# Reshaping a Helical Binder Against a Cyclic Nucleotide-Binding Domain

The target is a cyclic nucleotide-binding domain-containing protein from Actinomycetes.

Target sequence: MFSRVEGLAFFAGLTREQLRALAGAARPVSYATGARIFAEGDTADRFWLLEHGTVALDLRVPGRGTQIIETLAGGAVLGWSWLHPPYHWQFGAVAREPVEAVAFDAGSVRERCDADPVFGYAMLRLFTPVITARLHATRLRLLDLYATAAQAGQP

Starting binder: MRRGEEEEEEEEEEEERRERKKFMKILKKFLRILQRLEKKLIKRILKFENGEGPEEDEEEVEEELEEVEILEERAERLEKKFDEFMRRRRQ

Every structure and every effect on binding described here was computed; none was measured in a laboratory.

## Round 1: E55D

The first mutation, E55D, was expected to make little difference, and the starting design remained the current lead. Position 55 sits in the loop joining the binder's two long helices. Glu55 had only grazed the target's Tyr146, and the shorter Asp55 had no steady partner at all. The swap kept the negative charge and gave up almost nothing, which probably explains the flat result.

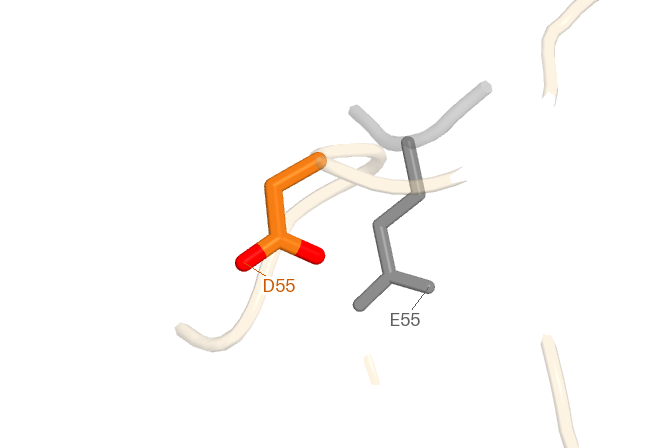
Close-up of E55D, with the old binder laid onto the new pose: the old side chain is gray and the new one orange, while target residues, blue in these close-ups, are too far away to be drawn. These views use one predicted model apiece and draw its polar contacts as dashes; the text goes by what most predictions agree on, which may be fewer bonds.

## Round 2: M24N

M24N was expected to help, and it became the current lead. Residue 24 lies in the early part of the binder's first helix, facing the target helix that carries Tyr121 and Leu124. Met24 had rested against Pro117, Gly120 and Leu124. Asn24 kept Leu124, added Tyr121, and used its side chain to hydrogen-bond to the backbone of Pro117. Methionine cannot offer a comparable polar group, so that bond is a likely source of the predicted gain. It outweighed a lost contact between the binder's Phe30 and the target's Thr132.

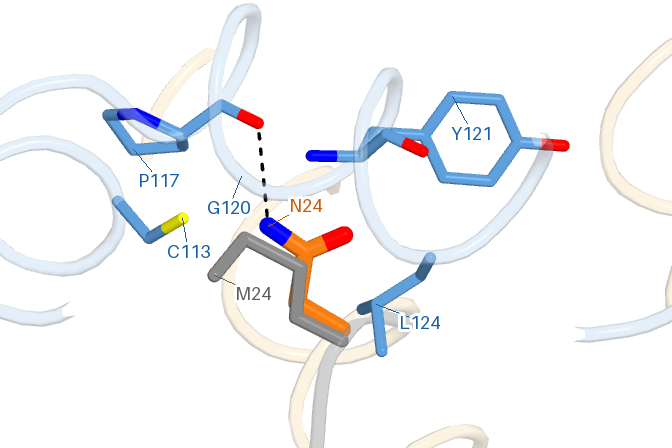
Close-up of M24N with the target's Cys113, Pro117, Gly120, Tyr121 and Leu124.

## Round 3: R32K

R32K was expected to leave binding about where it was, so the M24N design stayed in the lead. Position 32, midway along the first helix, faces the target's His84, which sits in a loop. Arg32 had lain against His84, and Lys32 did the same. One long, positively charged side chain had replaced another, so a neutral result is unsurprising. Elsewhere, the binder's Glu58 lost its contact with Tyr146, at no evident cost.

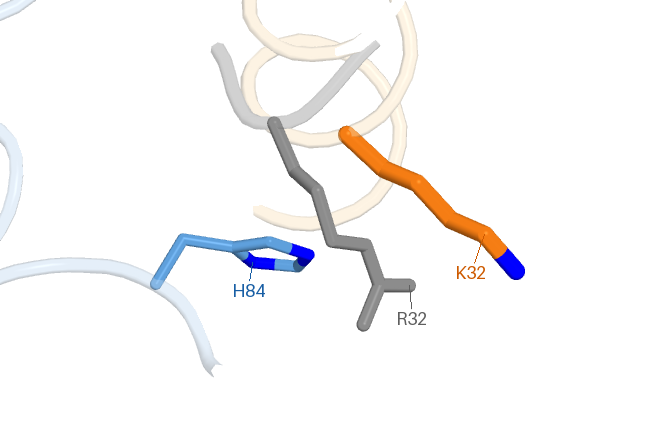
Close-up of R32K with the target's His84, the old binder laid onto the new pose.

## Round 4: L31F/E58L

The pair L31F/E58L was expected to change little, and neither mutation was kept. Leu31, in the middle of the first helix, had touched the target's Thr128 and Ile131. The larger Phe31 held both and also reached Leu83, His84 and Leu124. In the second helix, Leu58 stayed against Tyr146, just as Glu58 had. The broader contact around Phe31 did not show up as a predicted gain, and the contacts do not say whether E58L offset it.

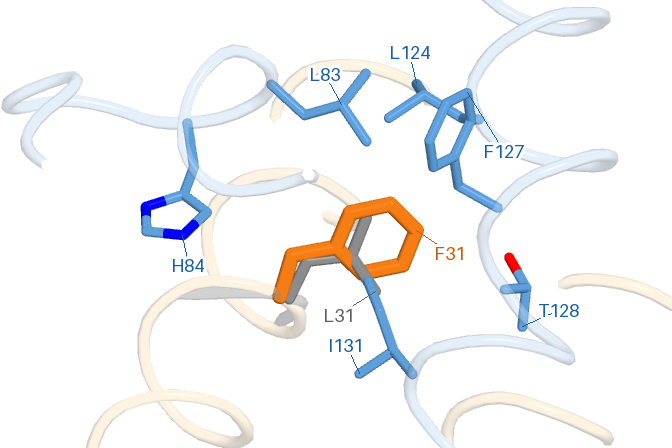
Close-up of L31F with the target's Leu83, His84, Leu124, Phe127, Thr128 and Ile131.

## Round 5: V68M/E69F

V68M/E69F was expected to hurt, and the lead was unchanged. Both positions are in the second helix, near the target's Arg139. Met68 kept the contacts Val68 had made with Leu135 and Arg139. Glu69, however, had formed a salt bridge with Arg139, and Phe69 only brushed that residue. Losing a charge pair is a plausible reason for the predicted drop, although the two mutations were never separated.

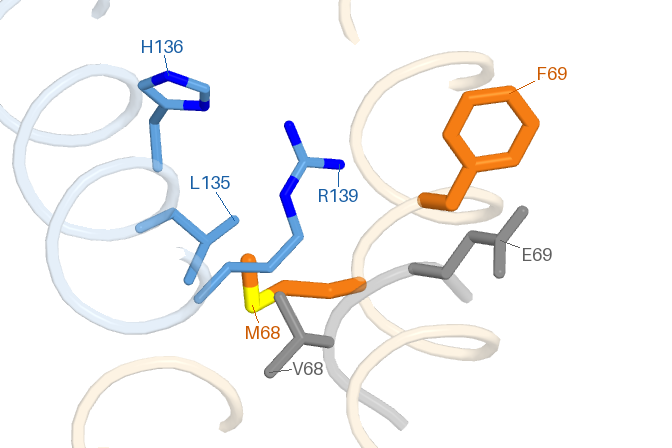
Close-up of V68M/E69F with the target's Leu135, His136 and Arg139.

## Round 6: N50W

N50W was expected to be neutral, so Asn50 stayed. This residue lies at the far end of the first helix, beside a target strand. Asn50 had touched Arg64 and hydrogen-bonded to it through its own backbone. Trp50 lost that bond but spread over Val61, Arg64 and Gln67. The wider aromatic contact may simply have paid for the missing hydrogen bond.

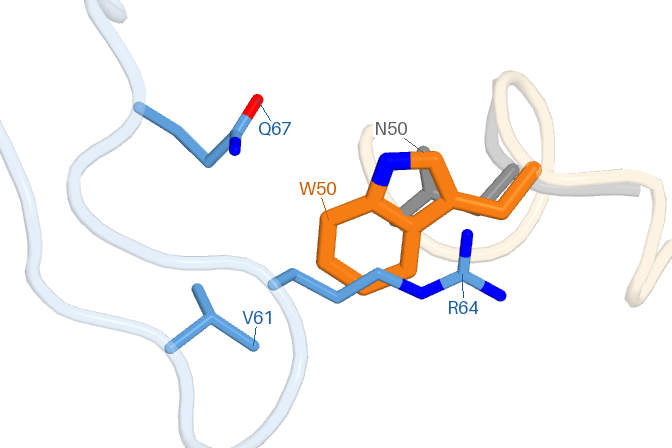
Close-up of N50W with the target's Val61, Arg64 and Gln67.

## Round 7: N24H/R32F

N24H/R32F was expected to hurt, and the lead kept Asn24 and Arg32. Asn24 had held the backbone of Pro117 and touched Tyr121 and Leu124. His24 lost all of this and merely skimmed Cys113. Phe32, by contrast, stayed against His84 and added Pro86. The losses at position 24 are the likelier cause, since position 32 gained contact, but no round tested either mutation alone.

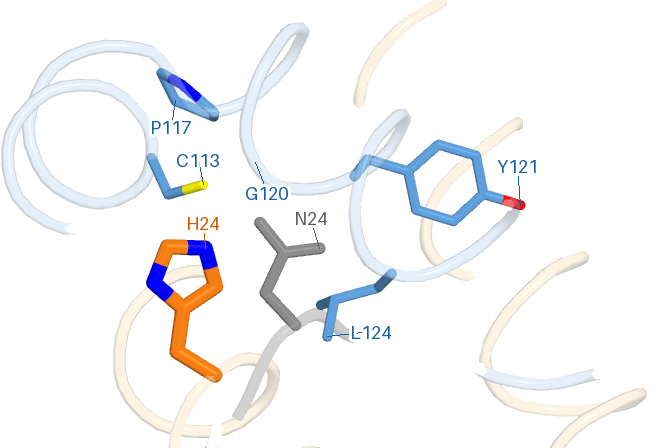
Close-up of N24H with the target's Cys113, Pro117, Gly120, Tyr121 and Leu124.

## Round 8: R32H/D83E

With R32H/D83E, no real change was expected, and the lead stood. His32 remained against His84 and gained a hydrogen bond to it. Near the end of the second helix, Asp83 had made only marginal contact with Arg125; Glu83 made equally marginal contact with Tyr121. The new hydrogen bond brought no predicted benefit, and the contacts do not show why.

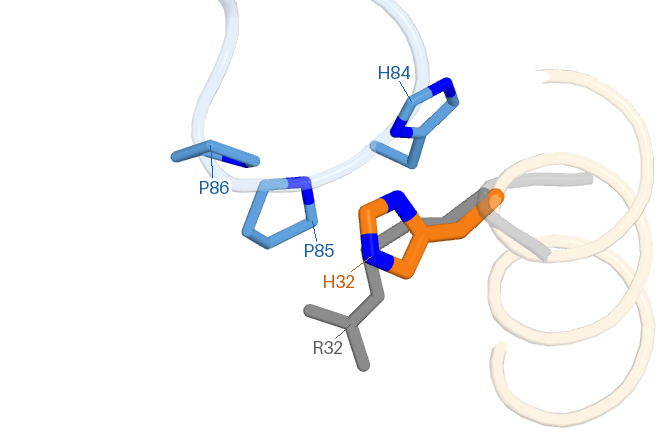
Close-up of R32H with the target's His84, Pro85 and Pro86.

## Round 9: R17Y/P54M

R17Y/P54M was expected to perform much like the lead, which was retained. Residue 17 sits near the start of the first helix, where Arg17 had leaned on Pro117. Tyr17 did likewise, as an aromatic ring can readily do against proline. In the loop between the helices, Pro54 had rested on Tyr146, whereas Met54 scarcely reached it. That weakened contact carried no visible penalty in this pairing.

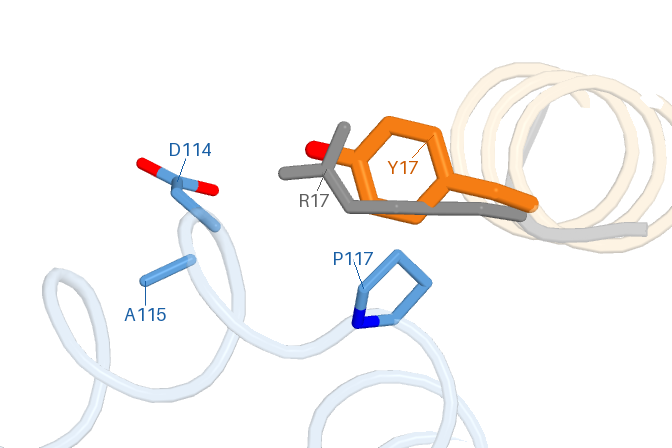
Close-up of R17Y with the target's Asp114, Ala115 and Pro117.

## Round 10: R32I

R32I was also expected to make no clear difference, and Arg32 stayed in the lead. Ile32 still touched His84, despite having neither the charge nor the length of arginine. Lysine and histidine had been tolerated here too, the latter alongside D83E. The likeliest reading is that this edge of the interface asks little of the side chain beyond some contact with His84.

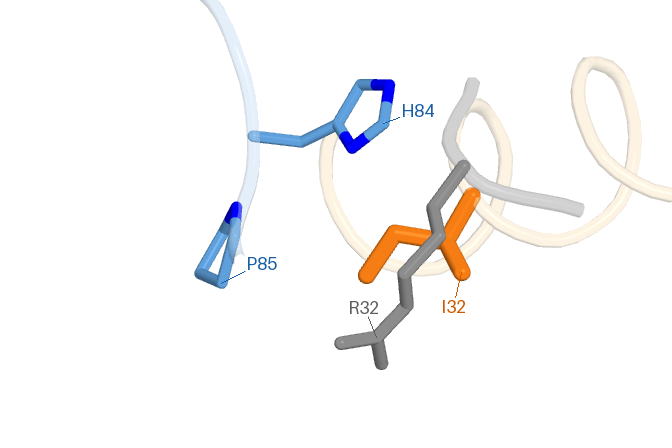
Close-up of R32I with the target's His84 and Pro85.

## Round 11: R20L/L31F

R20L/L31F was expected to help, and both mutations joined M24N in the current lead. Residue 20 is in the early part of the first helix. Leu20 kept the contacts Arg20 had made with Pro117 and Val118, and its greasy side chain probably suits those nonpolar neighbors better. Phe31 again touched Leu83, His84, Leu124, Thr128 and Ile131, now with Phe127 as well. The binder's Gln35 lost a hydrogen bond to His84. L31F had brought no predicted gain beside E58L, so the credit may belong to R20L or to the combination.

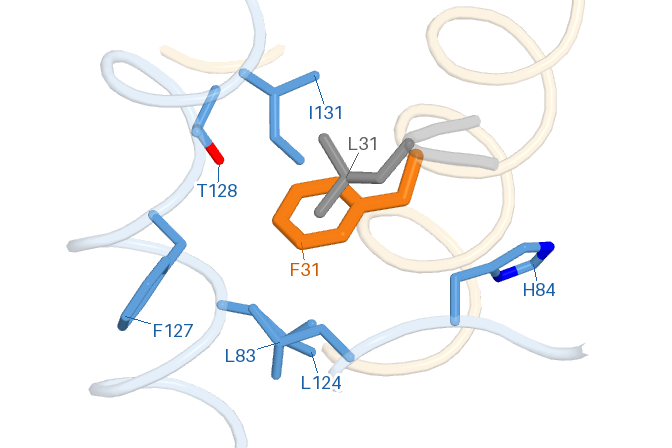
Close-up of L31F with the target's Leu83, His84, Leu124, Phe127, Thr128 and Ile131.

## Round 12: L41M/I45K

L41M/I45K was expected to hurt, and neither mutation was carried forward. Both residues lie in the later part of the first helix. Met41 kept Thr138 and Arg139 and exchanged Leu135 for Leu142. Ile45 had nestled among Leu59, Leu142 and Leu145; Lys45 kept only Leu145 of these and came close to Arg141, another positive charge. Placing a charge in a greasy setting near a like charge is a probable cause, though L41M may have contributed.

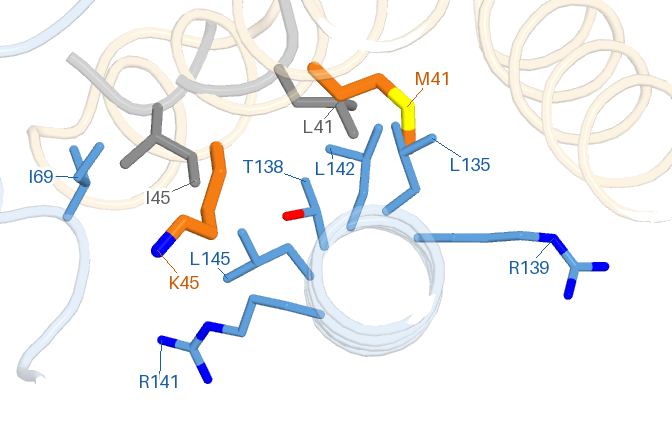
Close-up of L41M/I45K with the target's Ile69, Leu135, Thr138, Arg139, Arg141, Leu142 and Leu145, the old binder laid onto the new pose.

## Round 13: P54V

P54V, made alone, was expected to hurt, and Pro54 was kept. Val54 only grazed Tyr146, where proline had rested firmly. Yet Met54 had shown the same weakening without a predicted cost, so this contact cannot be the whole story. Nearby, the binder's Glu49 lost its backbone hydrogen bond to Arg64, and Ile45 lost Leu59. Those shifts may matter, but the contacts do not settle it.

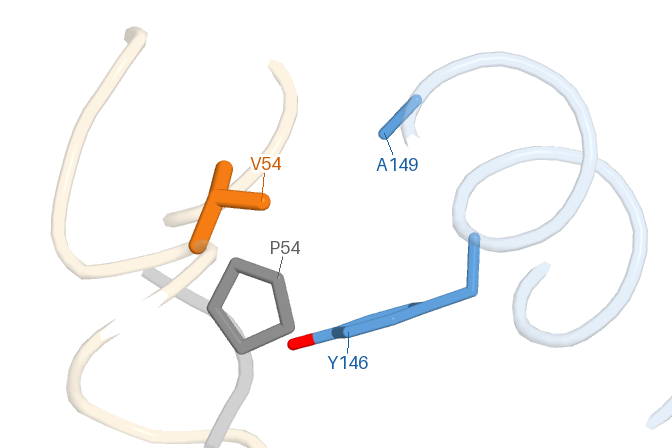
Close-up of P54V with the target's Tyr146 and Ala149.

## Round 14: E79V

E79V was expected to hurt, leaving the lead as it was. Glu79, in the second helix, had both touched Arg125 and formed a salt bridge with it. Val79 still touched Arg125, and its backbone hydrogen-bonded to Tyr121, but valine has no charge to offer. As this mutation stood alone, the missing salt bridge is the most direct explanation for the predicted loss.

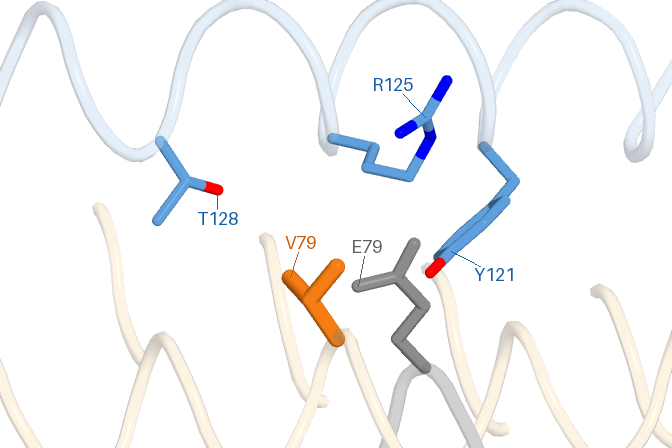
Close-up of E79V with the target's Tyr121, Arg125 and Thr128.

## Round 15: L41M/L46F

L41M/L46F was expected to hurt, and the lead again held. Met41 kept all of Leu41's contacts and added Leu142. Phe46 touched Val61, Gln67 and Ile69, where Leu46 had made only slight contact with Arg60 and Val61. Meanwhile, the binder's Ile42 lost Leu59 and Gln90, and Ile45 lost Leu59. The larger ring may have disturbed these neighbors, but the contacts leave that uncertain.

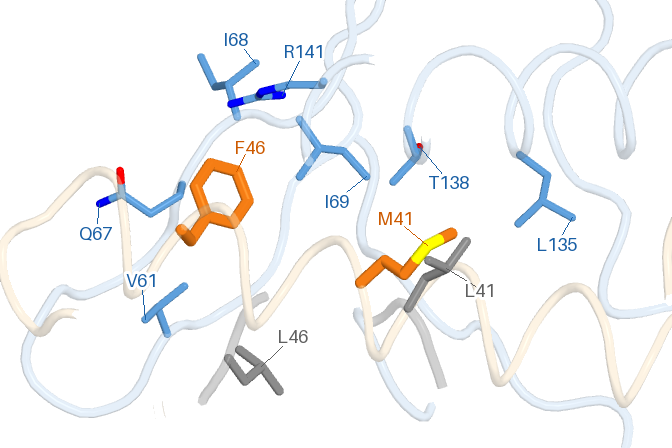
Close-up of L41M/L46F with the target's Val61, Gln67, Ile68, Ile69, Leu135, Thr138 and Arg141.

## The final design

The best design carries M24N/R20L/L31F and is expected to bind far better than the starting one.

Final binder: MRRGEEEEEEEEEEEERRELKKFNKILKKFFRILQRLEKKLIKRILKFENGEGPEEDEEEVEEELEEVEILEERAERLEKKFDEFMRRRRQ

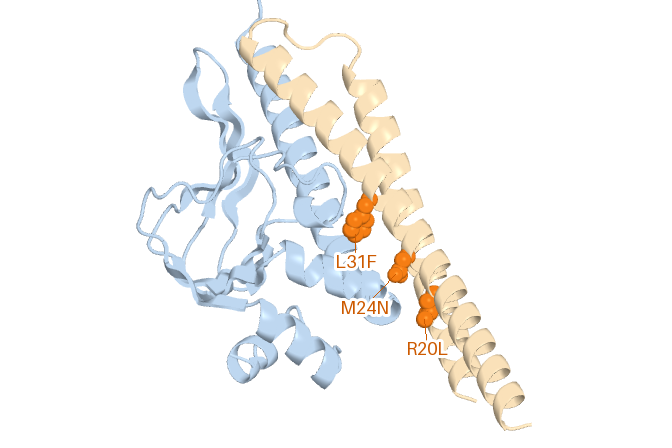
The whole final complex, with the target pale blue, the binder pale orange, and the side chains that differ from the start shown as orange spheres.

## What this target wants from a binder

The predictions favor a long first helix whose side chains change character along its length. Near Pro117, position 24 wants a small polar side chain: asparagine holds the backbone there, whereas histidine lost that grip in a losing pair. Position 20 appears to suit a greasy leucine, and position 31 accepts a broad phenylalanine, though their separate shares in the gain are unknown.

Farther along, Ile45 belongs among Leu59, Leu142 and Leu145; a lysine there, close to Arg141, is best avoided. Leu41 and Leu46 are safer kept, with the caution that their replacements were tested only in combinations.

On the second helix, acids should face the target's arginines. The case is clearest for Glu79 with Arg125, and more tentative for Glu69 with Arg139. In the connecting loop, Pro54 is preferable to valine, while methionine was tolerated alongside R17Y.

Position 32 is forgiving, accepting lysine or isoleucine alone and histidine in a pair. Position 50 tolerates tryptophan. More contact is not a reliable guide by itself: several mutations widened it without any predicted benefit.